Student: The target is an AraC-type DNA-binding protein from Belliella, or possibly one domain of it: MKETDLDDISKYIIDQELYKNPDLDSWLLAQKLEMEEEELLVAIKNKTGKPFKQVINEIRVKRLVRNLDKTILFQKPGYYYKLSGFKSRTPFERMFKKETGMTLSEYIRKLKSINQKIKY

The starting design is an 83-residue minibinder: SEEREEIARLVNEIIDMIFEQERNPVDDEYVLPYLREMIKLFEIVEKAKNDEELIRELEQLLPELEALAEKIREAEEAKAAAQ

A model of the two together, with the target as the first chain:
Amino acid sequence: MKETDLDDISKYIIDQELYKNPDLDSWLLAQKLEMEEEELLVAIKNKTGKPFKQVINEIRVKRLVRNLDKTILFQKPGYYYKLSGFKSRTPFERMFKKETGMTLSEYIRKLKSINQKIKY
Amino acid sequence: SEEREEIARLVNEIIDMIFEQERNPVDDEYVLPYLREMIKLFEIVEKAKNDEELIRELEQLLPELEALAEKIREAEEAKAAAQ
Repeated sequence: MKETDLDDISKYIIDQELYKNPDLDSWLLAQKLEMEEEELLVAIKNKTGKPFKQVINEIRVKRLVRNLDKTILFQKPGYYYKLSGFKSRTPFERMFKKETGMTLSEYIRKLKSINQKIKY
Repeated sequence: SEEREEIARLVNEIIDMIFEQERNPVDDEYVLPYLREMIKLFEIVEKAKNDEELIRELEQLLPELEALAEKIREAEEAKAAAQ
């Protein structure tokens, strides 16, 4: 396939779990899609208005949120950013806050506070 | 007290509804709305002046969560019909 729509690209990234690879970049994705890197970057920019890294990080956060459950009460935030494909905490927490309105650390603290208050 | 037990029951139901959402609705666009409902829960618990207000505000979240689930179900059906 040589002509690629962004929805197909996003589906490919999700289906192949490429977002979990912290070293994923536009060159590697272009190779996997069998297209030129510049062509990929232009397609992403034209469709989303966003740089490649932001698009991938949005996918990473959404996939993480999709899998949240009560076990989060027993985990530190570092566990989640590594599983999501982020290399470090700072960009993860920034993107999570951008998408959700609070950091994952703050989310966990608030959930623990509520859970402790309602135990009986 | 009975009010505190009702609050615990409501909060657990709301949290369970939010977390039991896969997880995999129609697409990732719907995962953030559920997380925002959790944030609303945090605000209600932090801001309610008394247990009566807390129960009232928590009870209002349930229909919001049900409406969101219905919206997602409708989107899933439309996507299936288009395939």

Where do they meet?

Tutor: The binder's first two helices and their connecting loop cover a largely helical site. There the target offers nonpolar V65, L68, F96, M102, Y107, L111, I114 and I118, along with charged K62, R63, R66, D69, K70 and K110. All structures and binding effects here are computed predictions, not measurements. Each round makes replacements in the incumbent, the best binder so far.

Student: Does D16N+E29A+E46M affect binding?

Tutor: It seems to: predicted binding weakens greatly, and no reliable pose emerges. In helix 1, D16 forms a salt bridge with target K70. In helix 2, E46 forms one with target K110, while E29 only grazes target K62. Removing these negative charges together may cost too much attraction.

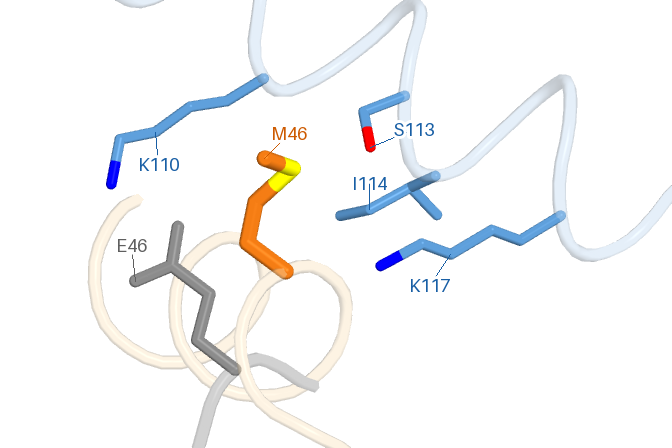
E46M overlaid on the earlier pose near target K110, S113, I114 and K117, with the old side chain gray, the new orange and target residues blue. Only one of the repeated predictions is pictured each time, with dashes for its possible hydrogen bonds; the text counts only contacts that most of the models share.

Student: Does V11A+D16S hurt or help?

Tutor: It helps, by the prediction, and becomes the incumbent. In helix 1, the smaller A11 still touches target I118, and S16 replaces the salt bridge to target K70 with a hydrogen bond. Binder I15 gains target L111 and binder R23 pairs with target D69, though helix 2 loses some packing. Neither replacement earns the credit alone, but the K70 salt bridge appears dispensable.

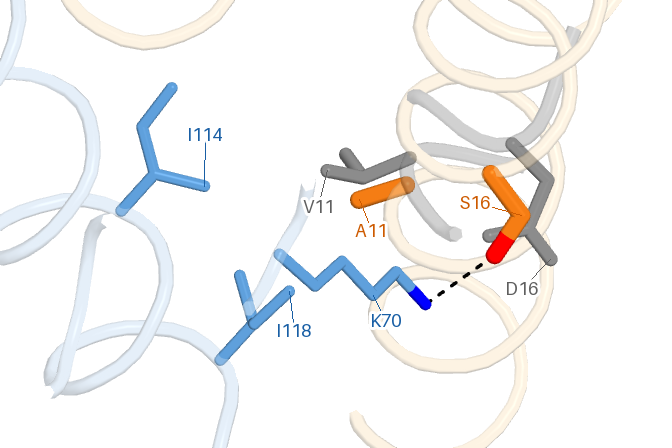
V11A+D16S beside target K70, I114 and I118.

Student: How does binding shift, if at all, with A11S+I39L+F42G?

Tutor: Sharply downward in the model, with no trustworthy pose. A11 touches target I118 and I39 touches target M102, while F42, in helix 2, nestles among target M102, Y107, K110, L111 and I114. Glycine removes that ring and favors helices poorly, making it my main suspect.

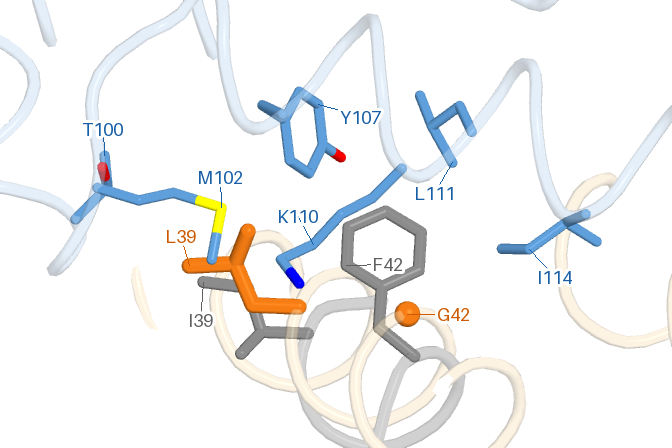
F42G and I39L near target M102, Y107, L111 and I114.

Student: Is V26E predicted to bind more weakly than the incumbent, or more strongly?

Tutor: Much more weakly, by the prediction. In the loop, V26 hydrogen-bonds through its backbone to target R66. Glutamate instead makes a salt bridge with target K11, and binder R23 leaves target D69 for R66. The new charge pair may pull the loop out of a better arrangement.

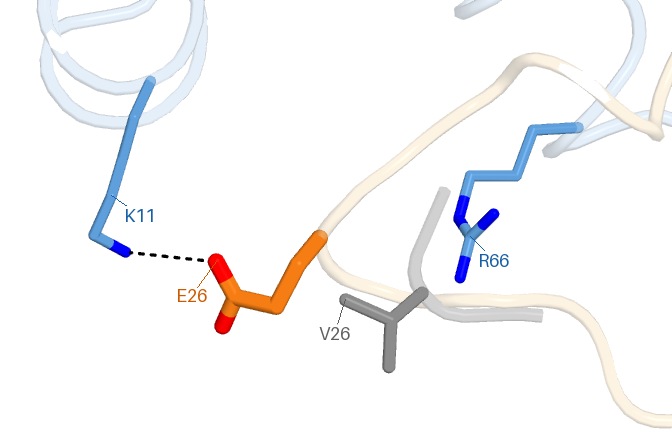
V26E with target K11 and R66.

Student: Does F19P+R23K+V26P change binding?

Tutor: Apparently so: computed binding falls steeply, and the placement becomes uncertain. F19, in helix 1, rests against target L68, D69, K70 and L111, R23 pairs with target D69, and V26 bonds to target R66. Proline lacks a backbone NH, so it could disrupt both helix and loop.

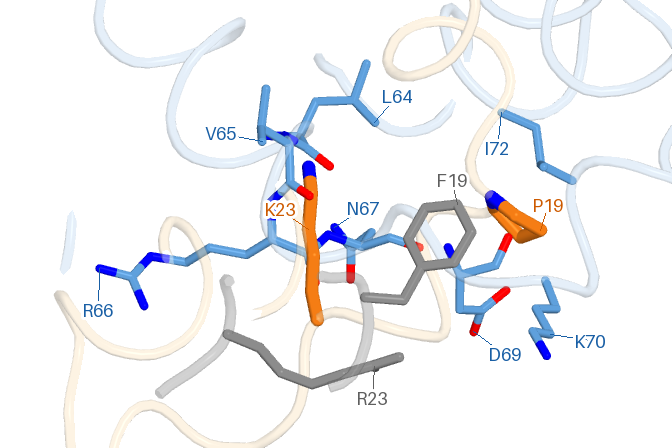
F19P and R23K overlaid on the earlier pose near target R66, D69 and K70.

Student: Is S16Q+E22W a help or a hindrance?

Tutor: A predicted hindrance. In helix 1, Q16 gives up serine's hydrogen bond and only brushes target K70. W22 packs against target V65, R66 and L68, which glutamate merely skims, and hydrogen-bonds to the V65 backbone. However, binder I15 and M38 both lose target L111, so the added bulk may disturb packing nearby.

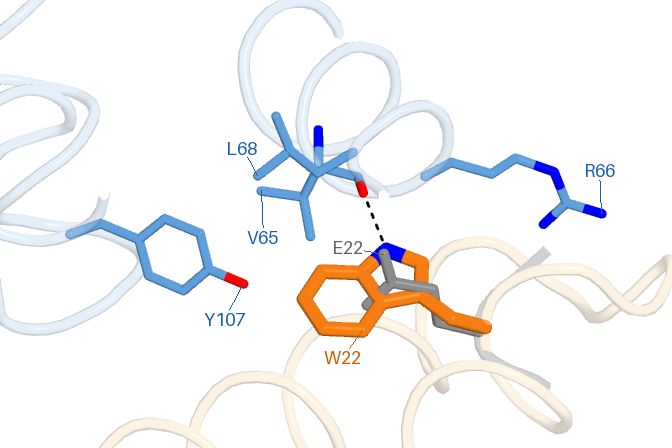
E22W beside target V65, R66, L68 and Y107.

Student: Which way does D28Q move binding?

Tutor: Far downward, the prediction says, leaving no dependable pose. D28, early in helix 2, lies against target K62 and forms salt bridges with target R63 and R66. Glutamine is longer and neutral, so it cannot offset that cluster of positive charge.

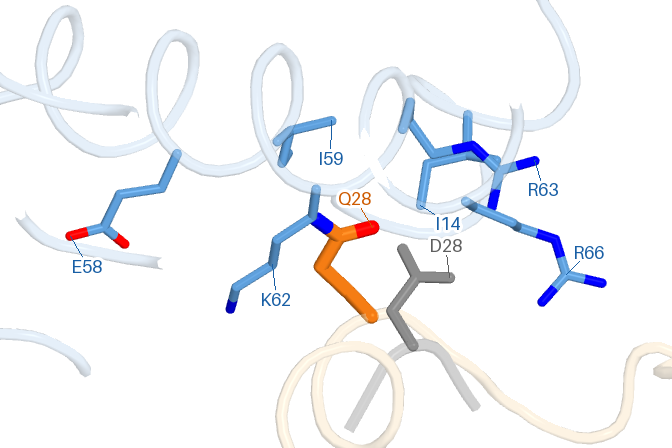
D28Q near target K62, R63 and R66.

Student: Would predicted binding be weaker or stronger with A11P+D28T?

Tutor: Far weaker, as modelled, again without a credible pose. Threonine is near aspartate's size but has no charge for the target arginines. Proline may also distort helix 1 where it meets target I118, so the causes are entangled.

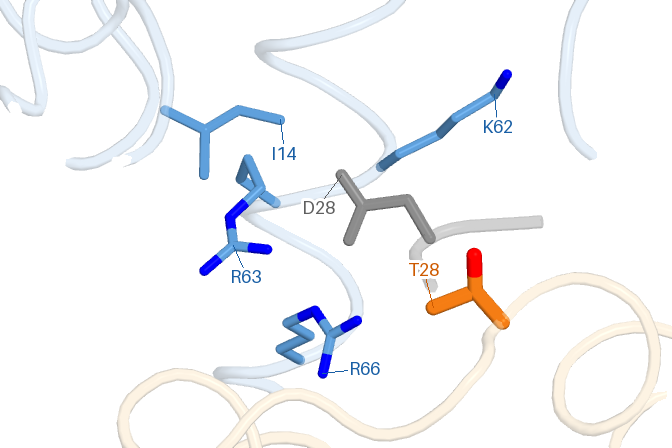
D28T overlaid on the earlier pose near target K62, R63 and R66.

Student: Does D28Y have an effect?

Tutor: It seems to: modelled binding weakens greatly, and no pose is convincing. An aromatic ring can stack against arginine, but it cannot reproduce the salt bridges to target R63 and R66. The lost charge is common to all these replacements at 28.

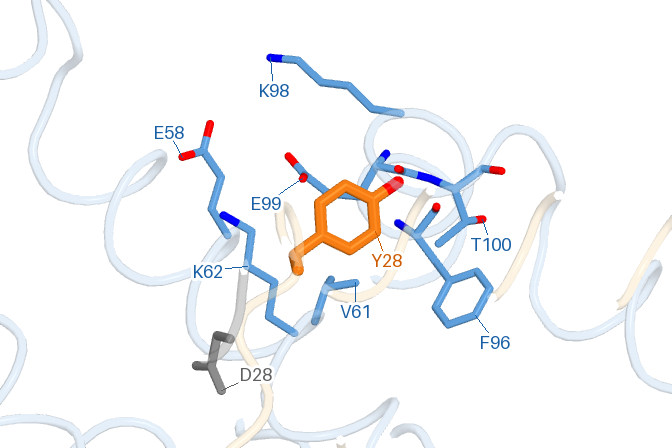
D28Y overlaid on the earlier pose near target E58, K62, F96 and E99.

Student: Does L32M help or hurt?

Tutor: It is predicted to hurt. In helix 2, methionine keeps leucine's contact with target K62 and also reaches target T100, but binder R23 loses its salt bridge to target D69. The local contacts don't explain that distant loss.

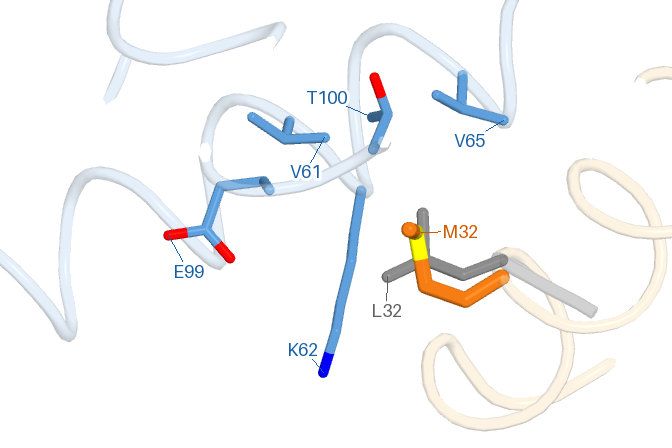
L32M beside target K62, V65, E99 and T100.

Student: How does binding shift with V26D+E46D?

Tutor: Steeply downward in the prediction, with no settled pose. V26D puts an acid in the loop by target R66, as V26E does, which suggests that position dislikes negative charge. E46D also shortens the side chain reaching target K110 and may contribute.

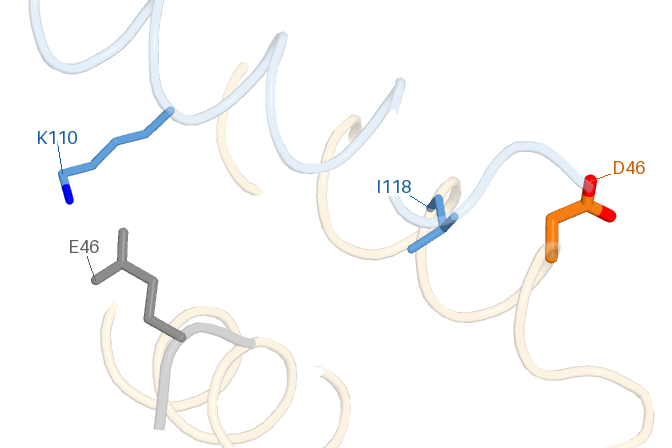
E46D overlaid on the earlier pose with target K110 and I118.

Student: Is A8M+P25Q+V31T expected to bind more weakly or more strongly?

Tutor: More weakly, the prediction suggests. In helix 1, M8 touches target I118 as alanine does, and loop residue Q25 retains the backbone bond to target R66. In helix 2, T31 keeps target V65 but loses R66. Binder R4 gains a bond to the target I118 backbone, while binder L32 leaves target K62. A hydroxyl at 31 may suit its nonpolar neighbor poorly, though that isn't isolated.

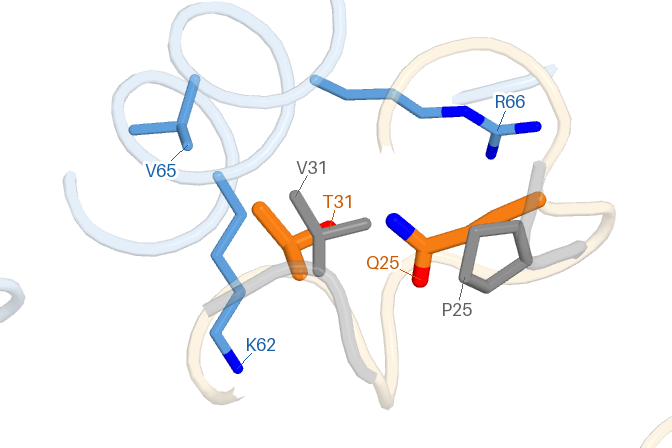
V31T and P25Q near target K62, V65 and R66.

Student: Does F19N+E46D alter binding?

Tutor: It appears to: predicted binding drops greatly, and the binder shifts. N19 keeps only target D69, losing L68, K70 and L111, and binder I15, S16 and R23 lose contacts too. D46 still pairs with target K110 and adds K117, so the missing phenyl ring is the likelier cause.

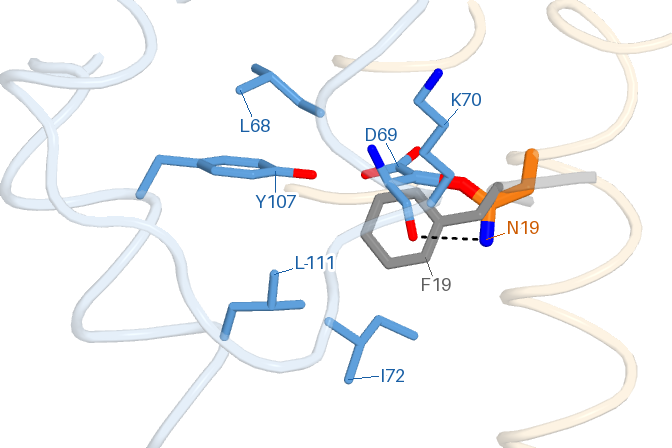
F19N among target L68, D69, K70 and L111.

Student: Does I15T hurt or help?

Tutor: It hurts, according to the model. In helix 1, isoleucine packs against target K70 and L111, whereas the smaller, polar threonine holds no lasting contact. Helix 2 gains some packing, but binder A8 and R23 lose their partners. Position 15 seems to need nonpolar bulk.

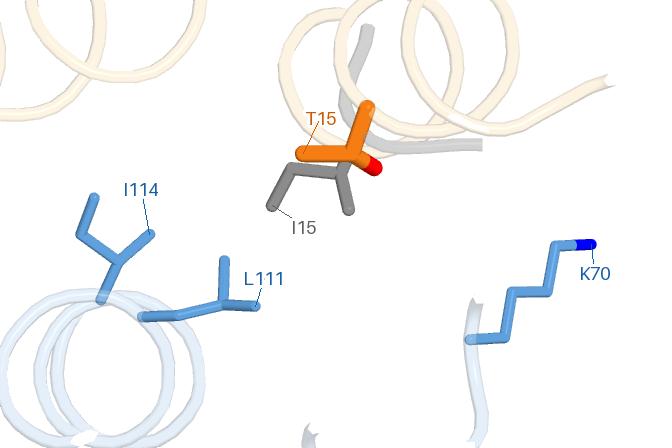
I15T near target K70, L111 and I114.

Student: What shift, if any, comes with F19K+L32G?

Tutor: A large predicted fall, with no reliable pose. Lysine puts a positive charge where the ring meets target L68, K70 and L111. Glycine removes the contact with target K62 and may loosen helix 2. Either could be responsible.

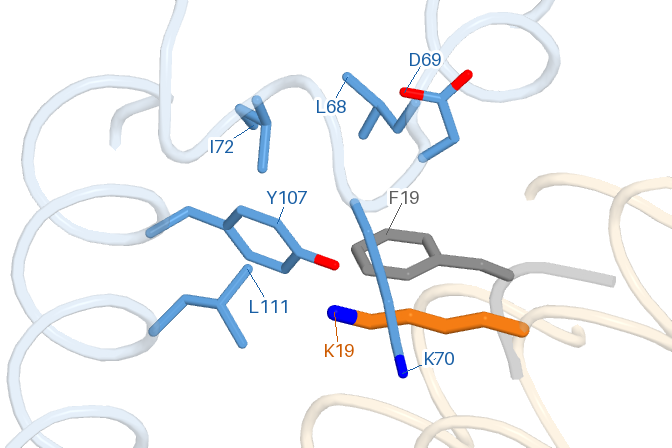
F19K overlaid on the earlier pose near target L68, D69, K70 and L111.

Student: Would E22Q make predicted binding weaker or stronger?

Tutor: Stronger, as computed, and it becomes the incumbent. Glutamine packs against target V65 and hydrogen-bonds to its backbone, while binder R23 and D28 gain packing against target R66 and R63, respectively. Unlike glutamate, its amide can donate to a backbone carbonyl. Tryptophan bonds there too, but with far more bulk and alongside S16Q.

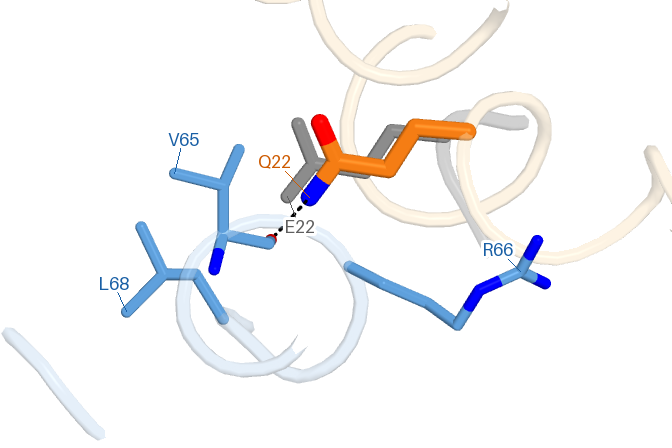
E22Q beside target V65, R66 and L68.

Student: Does E20R+P25V+L35F affect binding?

Tutor: It seems to: predicted binding improves, and this is the new incumbent. Position 20, in helix 1, has no lasting target contact either way, and V25 retains the backbone bond to target R66. In helix 2, L35 touches target T100 and Y107, while F35 also reaches V65, L68, F96 and M102. Binder N12 takes over from S16 at target K70, and binder I15 loses target L111. Filling the hydrophobic pocket plausibly drives the gain, though F35 isn't tested alone.

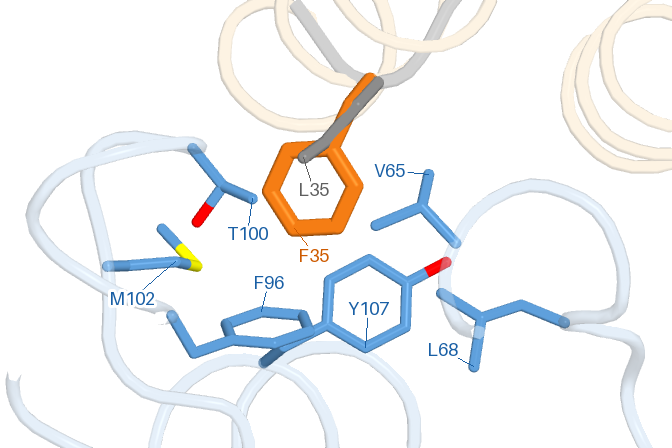
L35F among target V65, L68, F96, T100, M102 and Y107.

Student: Is V45Y helpful or harmful?

Tutor: Very harmful in the prediction, which finds no dependable pose. V45, late in helix 2, sits against target I114. Tyrosine is probably too large for that space.

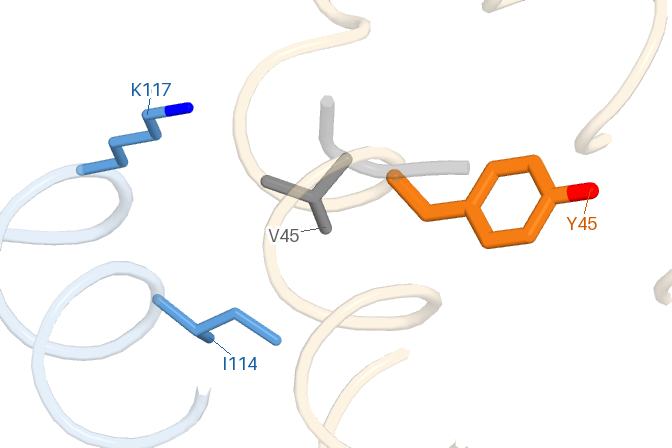
V45Y overlaid on the earlier pose near target I114 and K117.

Student: How does binding shift with L32E+F35M?

Tutor: Downward, as computed. L32 only grazes target K62, E99 and T100, and glutamate makes no lasting contact. M35 keeps target V65, T100 and Y107 but loses L68, F96 and M102. That supports a ring at 35, although placing an acid near target E99 may also cost something.

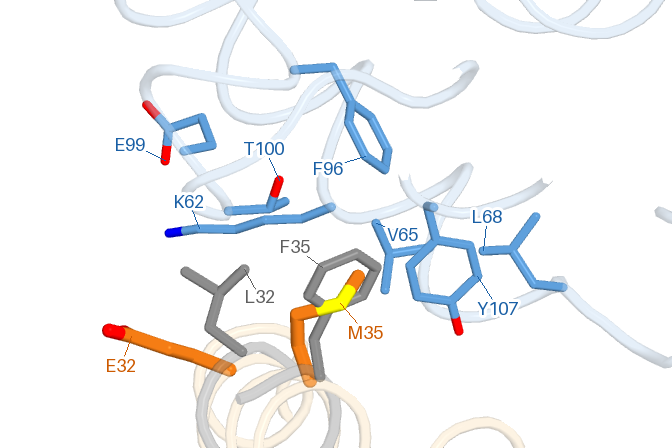
F35M+L32E near target K62, L68, F96, E99 and Y107.

Student: Which design comes out best overall?

Tutor: The one carrying V11A+D16S+E20R+E22Q+P25V+L35F, predicted to bind far better than the start, with a confidently modelled interface: SEEREEIARLANEIISMIFRQQRNVVDDEYVLPYFREMIKLFEIVEKAKNDEELIRELEQLLPELEALAEKIREAEEAKAAAQ

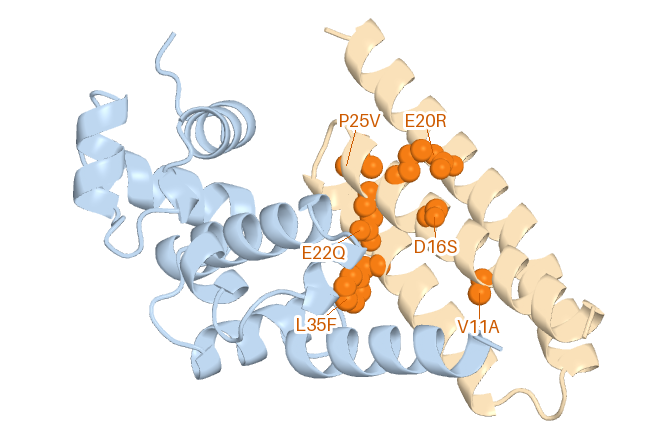
The final complex, with the target pale blue, the binder pale orange and side chains that differ from the start as orange spheres.

Student: So what does this target want from a binder?

Tutor: The predictions favor a nonpolar core: binder F35 in the pocket of target V65, L68, F96 and M102, F42 against target Y107, L111 and I114, and F19 by target L68 and K70. Evidence for each ring comes from combined replacements. Single replacements support a sizable nonpolar residue at 15, a compact one at 45, and leucine over methionine at 32.

Around that core, they favor aspartate at 28 for target R63 and R66, and a neutral amide at 22 for the target V65 backbone. The best design also keeps binder R23 paired with target D69, and binder E46 with target K110. The predictions disfavor acids at 26, neutral residues at 28, a large ring at 45, and probably proline or glycine within the contacting helices. An added contact is a poor bargain when it disturbs those already in place.